The target, a GAF domain-containing protein from Bacillaceae: MTISTDLASIHILSSVYQSNNISEICLKTVKTLCEKVDYINWAGIYLHENEETRLHASAGDGENMQSQLAFPIKNRNEEIGVLVVKSRQWIVFDVTDVSTLETVAFELGELCT

The starting binder, a 118-residue nanobody (VHH): QVQLVESGGGLVQAGGSLRLSCAASRSSARIIDVGWYRQAPGKQRELVADITSEDKISYADSVKGRFTIARDNAKNTAYLQMNSLKPEDTAVYYCNALVRYSSYGFLWGQGTQVTVSS

The site lies mainly on the target's β-strands. The binder's first complementarity-determining region (CDR1) meets target Tyr46 and Thr53, while CDR3 covers a nonpolar patch that includes Ala70, Val82 and Val84 and forms hydrogen bonds with Thr53, Gln68 and Glu79. Residues are numbered sequentially along each chain, not by an antibody scheme.

All structures and outcomes here are computed, and experiments might show otherwise. Each variant is made from and compared with the parent, the best design up to that point.

## Variant 1: position 105

Glycine 105 to leucine adds a branched side chain where CDR3 only grazes target Ala70. The computed result is much weaker binding, and the mutation is dropped. No reliable binding pose emerges. Leucine may not fit here, or the loop may need a backbone conformation that favors glycine.

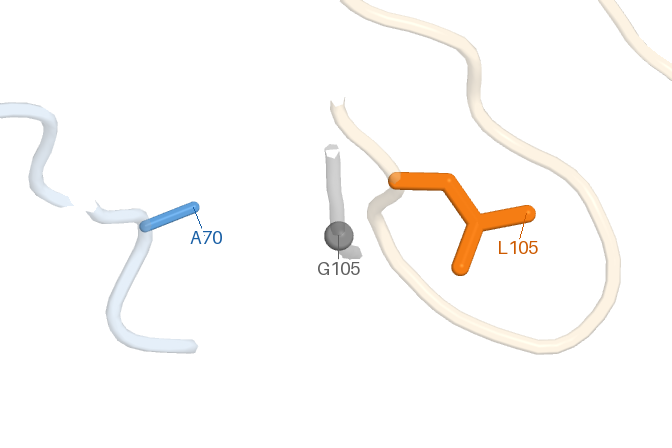
Glycine 105 to leucine near target Ala70, with the old residue in gray, the new one in orange and the target in blue. In every panel, a dashed line is a polar contact in that particular model; a bond that most other predictions lack is treated as absent in the text.

## Variant 2: position 98

Leucine 98 to tryptophan enlarges a CDR3 residue that rests against target Tyr46 and Val84. The mutant is expected to bind far less avidly than the parent and is set aside. Its placement on the target is uncertain, possibly because the indole ring is too large for the space leucine fills.

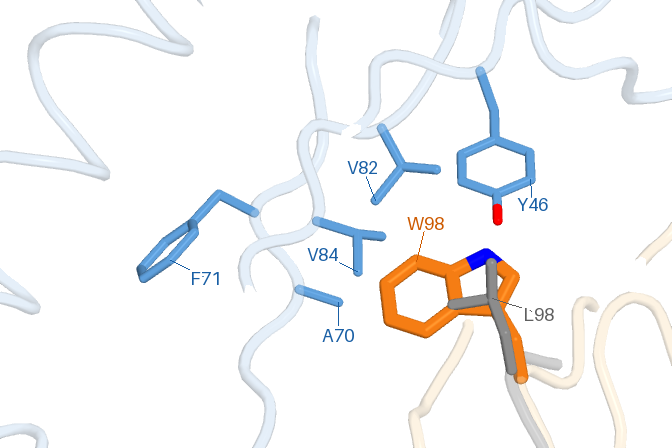
Leucine 98 to tryptophan, overlaid on the parent's pose, near target Tyr46, Val82 and Val84.

## Variant 3: position 104

Tyrosine 104 to phenylalanine removes a hydroxyl from CDR3. The tyrosine hydrogen-bonds to target Thr53, bonds through its backbone to Glu79, and also lies against Pro72, Gly81 and Val82. Relative to the parent, the mutation sharply lowers predicted affinity and is rejected. The model yields no dependable complex. Since the ring is retained, the hydroxyl and its bond to Thr53 appear important.

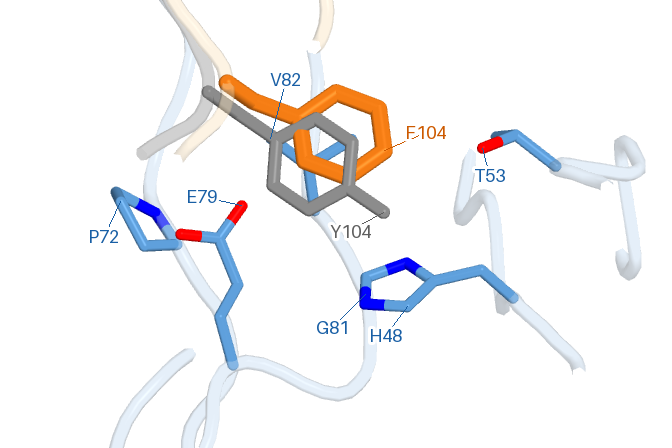
Tyrosine 104 to phenylalanine among target Thr53, Pro72, Glu79 and Val82.

## Variant 4: position 100

Arginine 100 to isoleucine replaces a long, charged CDR3 side chain that lies against target His48. For this mutation, modelled binding gets much worse, and the parent stands. New contacts cannot be assigned with confidence. A shorter, branched side chain may be unable to reach the histidine.

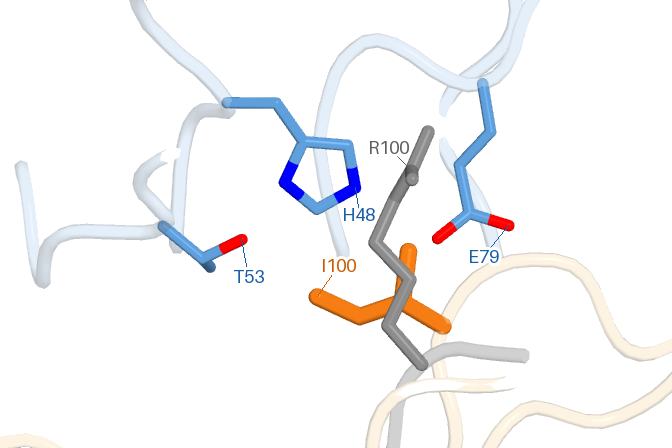
Arginine 100 to isoleucine near target His48, Thr53 and Glu79.

## Variant 5: positions 100 and 105

Arginine 100 to threonine and glycine 105 to isoleucine alter the CDR3 residues beside target His48 and Ala70, respectively. Together they make predicted binding much weaker, and neither is kept. With no settled pose, their effects cannot be separated, although both positions have already responded poorly to single changes.

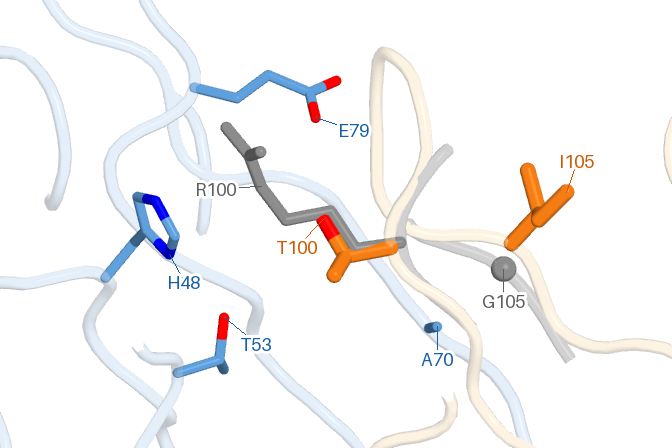
Arginine 100 to threonine and glycine 105 to isoleucine, overlaid on the parent's pose, near target His48 and Ala70.

## Variant 6: positions 50, 98 and 105

Aspartate 50 to alanine, at a CDR2 position that brushes target Gly62, accompanies leucine 98 to tryptophan and glycine 105 to proline, at positions facing target Tyr46, Val84 and Ala70. Far weaker binding is computed, and the set is discarded. No trustworthy complex results. The tryptophan, already unfavorable alone, could account for this, so the other mutations cannot be judged.

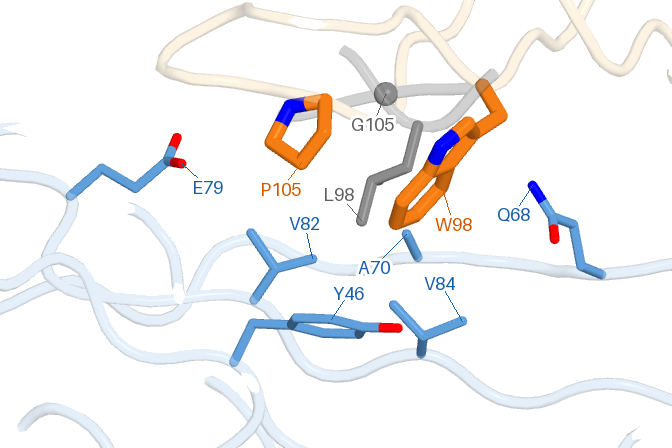
Leucine 98 to tryptophan and glycine 105 to proline near target Tyr46, Ala70 and Val84.

## Variant 7: position 100

Arginine 100 to asparagine puts a small amide in place of the side chain touching target His48. This mutant is predicted to bind much less avidly than the parent and is dropped. Its pose is unresolved. Polar and nonpolar replacements both fare poorly, suggesting that arginine's length or charge matters.

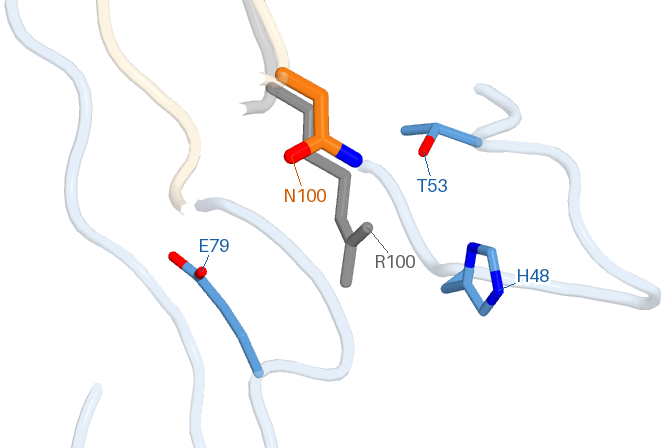
Arginine 100 to asparagine near target His48, Thr53 and Glu79.

## Variant 8: position 96

Asparagine 96 to arginine changes the CDR3 residue that hydrogen-bonds to target Gln68. Against the parent baseline, the mutation greatly lowers computed affinity and is not retained. The binder cannot be placed reliably. Arginine is probably too long for a site that suits a compact amide.

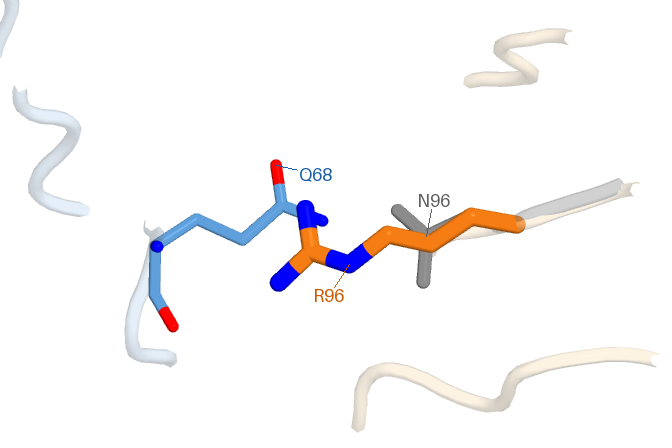
Asparagine 96 to arginine, overlaid on the parent's pose, beside target Gln68.

## Variant 9: positions 33, 56 and 58

Aspartate 33 to glutamate in CDR1 comes with lysine 56 to methionine and serine 58 to asparagine in CDR2. Asp33 touches and hydrogen-bonds to target Tyr46, Lys56 has no stable contact, and Ser58 skims target Glu63. For this combination, predicted binding gets better, and the variant becomes the parent.

Glu33 keeps the Tyr46 contacts and adds a salt bridge to target Lys86, plausibly through the reach of its extra methylene. Asn58 settles against target Glu63, and binder Leu47 meets target Asn64. Any of these may contribute.

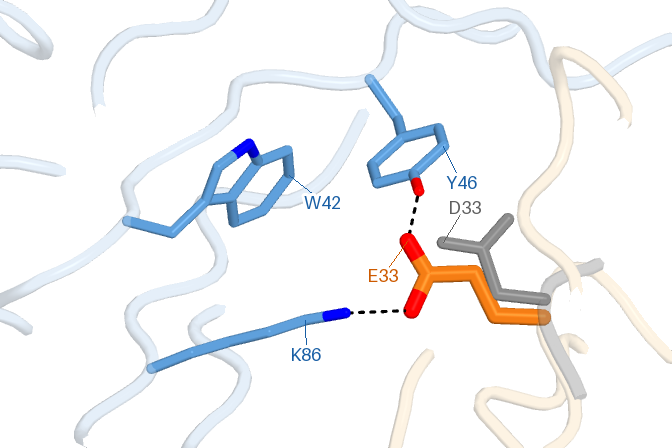
Aspartate 33 to glutamate near target Trp42, Tyr46 and Lys86.

## Variant 10: position 96

Asparagine 96 to aspartate gives the partner of target Gln68 a negative charge with little change in size. This makes modelled binding weaker, so asparagine stays. The hydrogen bond survives, but binder Leu47 loses contact with target Asn64. A carboxylate may cost more to remove from water than an amide does.

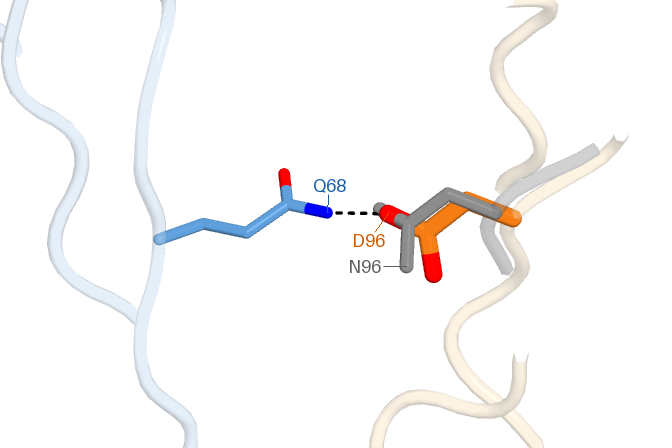
Asparagine 96 to aspartate beside target Gln68.

## Variant 11: position 106

Phenylalanine 106 to serine removes a CDR3 ring that covers target Gln68, Leu69, Ala70 and Val84. The calculation gives much weaker binding, and the parent is retained. No credible pose is found. A small polar side chain presumably leaves this largely nonpolar surface uncovered.

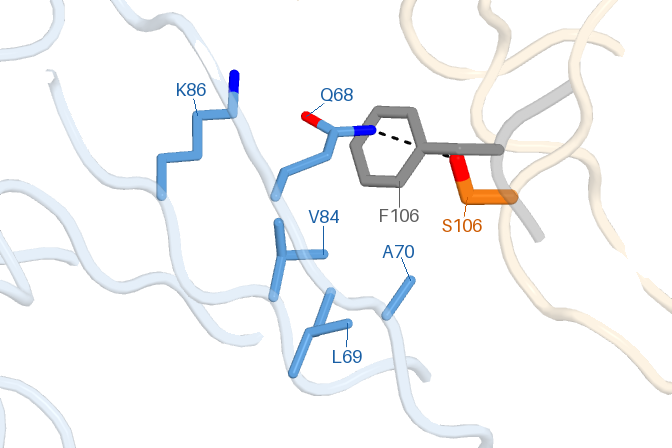
Phenylalanine 106 to serine near target Gln68, Leu69, Ala70 and Val84.

## Variant 12: positions 99 and 103

Valine 99 to isoleucine and serine 103 to threonine each add a carbon to CDR3. Val99 has no persistent target contact, while Ser103 hydrogen-bonds to target Glu79. The double mutant is expected to bind more avidly than the parent and replaces it.

Thr103 keeps the bond and Ile99 gains no steady partner, so the contacts do not explain the improvement. The loop may be better held in its bound shape.

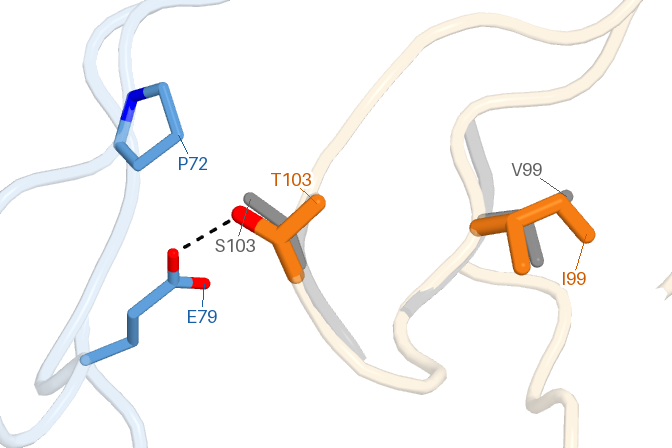
Serine 103 to threonine and valine 99 to isoleucine, with target Pro72 and Glu79.

## Variant 13: positions 103, 104 and 106

Threonine 103 to arginine, tyrosine 104 to aspartate and phenylalanine 106 to serine rewrite the CDR3 segment that bonds to target Glu79 and Thr53 and covers the nonpolar patch. Compared with the parent, they lower predicted affinity steeply and are rejected. The complex is poorly defined. Losing both aromatic rings is a likely cause, and serine 106 is already unfavorable alone.

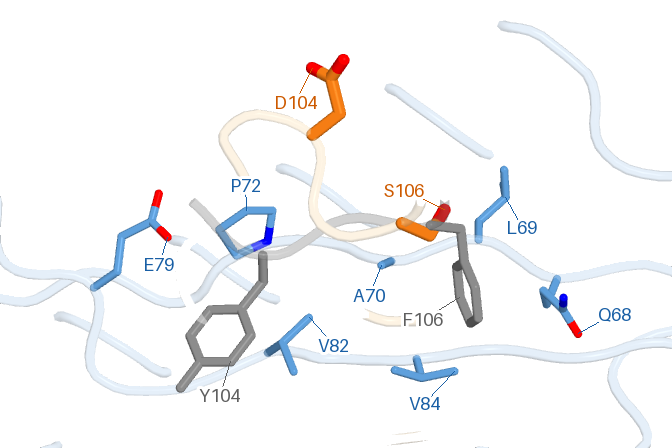
Tyrosine 104 to aspartate and phenylalanine 106 to serine, overlaid on the parent's pose, near target Ala70, Glu79, Val82 and Val84.

## Variant 14: position 33

Glutamate 33 to aspartate restores the original residue at the position contacting target Tyr46 and Lys86. With this reversion, computed binding gets worse, and glutamate is kept.

Asp33 holds Tyr46 but loses the salt bridge. Binder Gln44 and Leu47 also part from target Trp90 and Asn64, while new contacts include a salt bridge from binder Glu54 to target Arg54. This single change supports a role for Glu33 in variant 9, probably through Lys86.

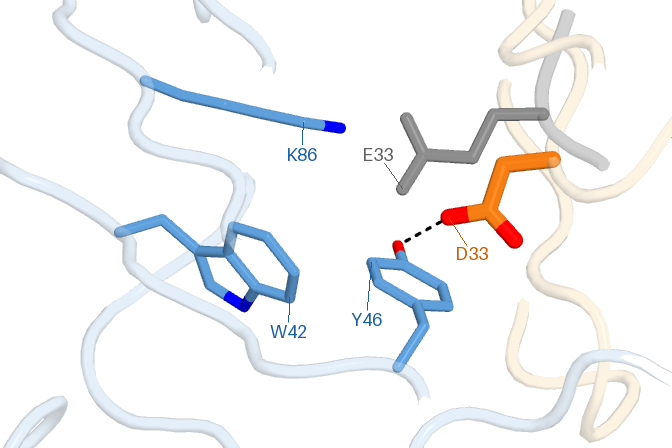
Glutamate 33 to aspartate near target Trp42, Tyr46 and Lys86.

## Variant 15: position 52

Threonine 52 to isoleucine places a larger, nonpolar side chain where CDR2 only lightly contacts target Tyr46. The mutation makes predicted binding stronger and is carried forward.

Ile52 nestles against target Trp42, Gly62 and Lys86, and its backbone hydrogen-bonds to Tyr46. The added burial of nonpolar surface probably outweighs a lost contact between binder Arg45 and target Trp90.

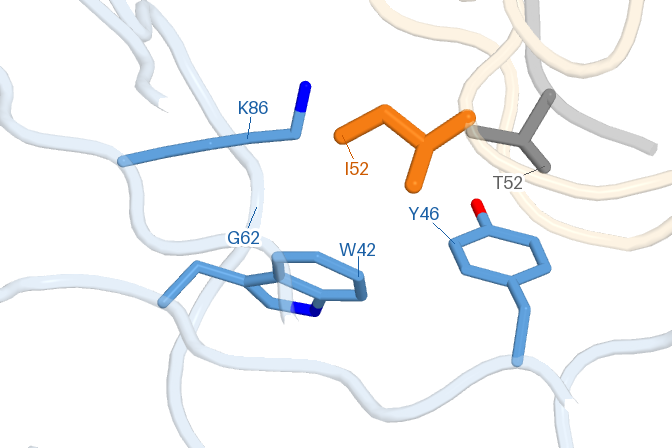
Threonine 52 to isoleucine among target Trp42, Tyr46, Gly62 and Lys86.

## Variant 16: positions 98, 102 and 106

Leucine 98 to tyrosine, serine 102 to arginine and phenylalanine 106 to leucine all fall in CDR3. Leu98 touches target Tyr46, Ser102 grazes Glu79, and Phe106 covers the patch around Ala70. Much weaker binding is computed, and the parent stands. No reliable pose is available to single out a cause. Crowding at 98 and loss of the ring at 106 would both fit earlier variants.

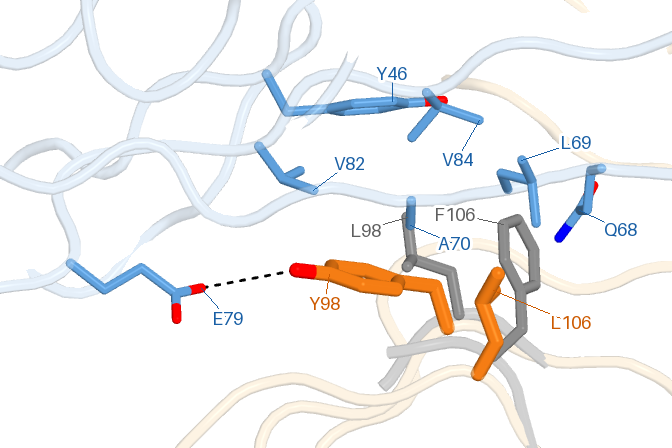
Phenylalanine 106 to leucine and leucine 98 to tyrosine near target Tyr46, Ala70 and Val84.

## Variant 17: position 33

Glutamate 33 to aspartate again shortens the partner of target Tyr46 and Lys86, now in a parent carrying Ile52. The mutant is predicted to bind about as well as the parent, which is retained.

This time Asp33 forms both the Tyr46 hydrogen bond and the Lys86 salt bridge, although it no longer lies against Tyr46 and binder Asn58 loses target Glu63. Together with variant 14, this suggests that the salt bridge matters more than which acid supplies it.

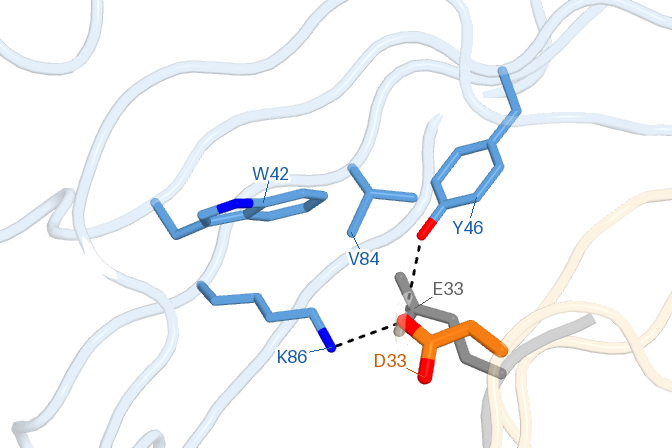
Glutamate 33 to aspartate, with target Trp42, Tyr46, Val84 and Lys86.

## Variant 18: positions 32 and 96

Isoleucine 32 to serine shrinks a CDR1 residue resting on target Tyr46 and Thr53, and asparagine 96 to glutamate alters the partner of target Gln68. Relative to the parent, the pair greatly lowers modelled affinity and is discarded.

Ser32 scarcely reaches Thr53, and binder Glu33 loses its packing with Tyr46. Glu96 still bonds to Gln68, and binder Arg100 gains a bond to the target Glu79 backbone. Lost nonpolar contact and the charge at 96 may both contribute.

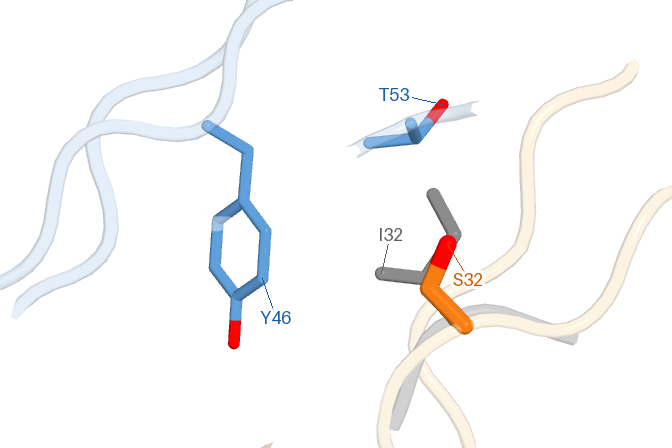
Isoleucine 32 to serine near target Tyr46 and Thr53.

## Variant 19: positions 28, 53 and 102

Serine 28 to aspartate, serine 53 to glycine and serine 102 to arginine change one residue in each CDR. Ser28 has no stable contact, Ser53 lies against target Leu55, and Ser102 brushes target Glu79. For this set, predicted binding gets better, and all three are kept.

Asp28 makes no steady contact, and Arg102 still only skims Glu79. Gly53 takes over the backbone hydrogen bond to target Tyr46 from Ile52, and binder Arg45 regains target Trp90. Glycine may let CDR2 settle more comfortably, but no mutation can be credited individually.

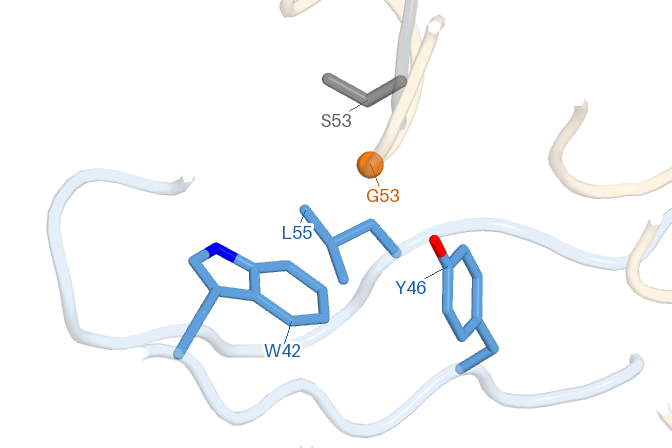
Serine 53 to glycine near target Trp42, Tyr46 and Leu55.

## What the predictions favor

Variant 19 is the best design overall, with far better predicted binding than the start: QVQLVESGGGLVQAGGSLRLSCAASRSDARIIEVGWYRQAPGKQRELVADIIGEDMINYADSVKGRFTIARDNAKNTAYLQMNSLKPEDTAVYYCNALIRYRTYGFLWGQGTQVTVSS

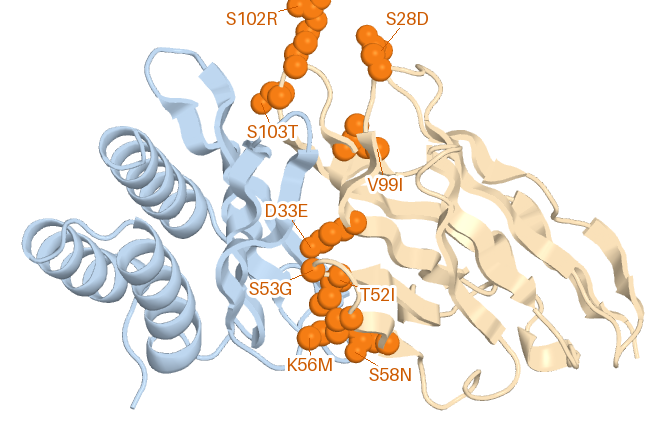
The final complex, with the target in pale blue, the binder in pale orange and side chains that differ from the start as orange spheres.

The predictions favor preserving the CDR3 core: a neutral amide at 96 for target Gln68, leucine at 98 against Tyr46, arginine at 100 against His48, tyrosine at 104 with its hydroxyl for Thr53, and phenylalanine at 106 over the nonpolar patch. A small hydroxyl-bearing residue at 103 suits target Glu79, and glycine is preferred at 105.

Around target Tyr46 and Lys86, they favor nonpolar side chains at binder positions 32 and 52 and an acid at 33 that reaches the lysine, which glutamate does more consistently than aspartate. In the best design, CDR2 extends this surface, with Gly53 meeting target Tyr46, Glu54 pairing with Arg54, and Met56 and Asn58 lining the loop from Asp61 to Glu63. Binder framework residues Tyr37 and Leu47 contact target Asn64 through Gln66, while Gln44 and Arg45 rest on Trp90.

The predictions disfavor added bulk at 98 or 105, charge at 96, shorter side chains at 100, and loss of the hydroxyl at 104 or the ring at 106. They instead favor modest changes around that core, especially those that complete a salt bridge or turn a marginal contact into close nonpolar packing.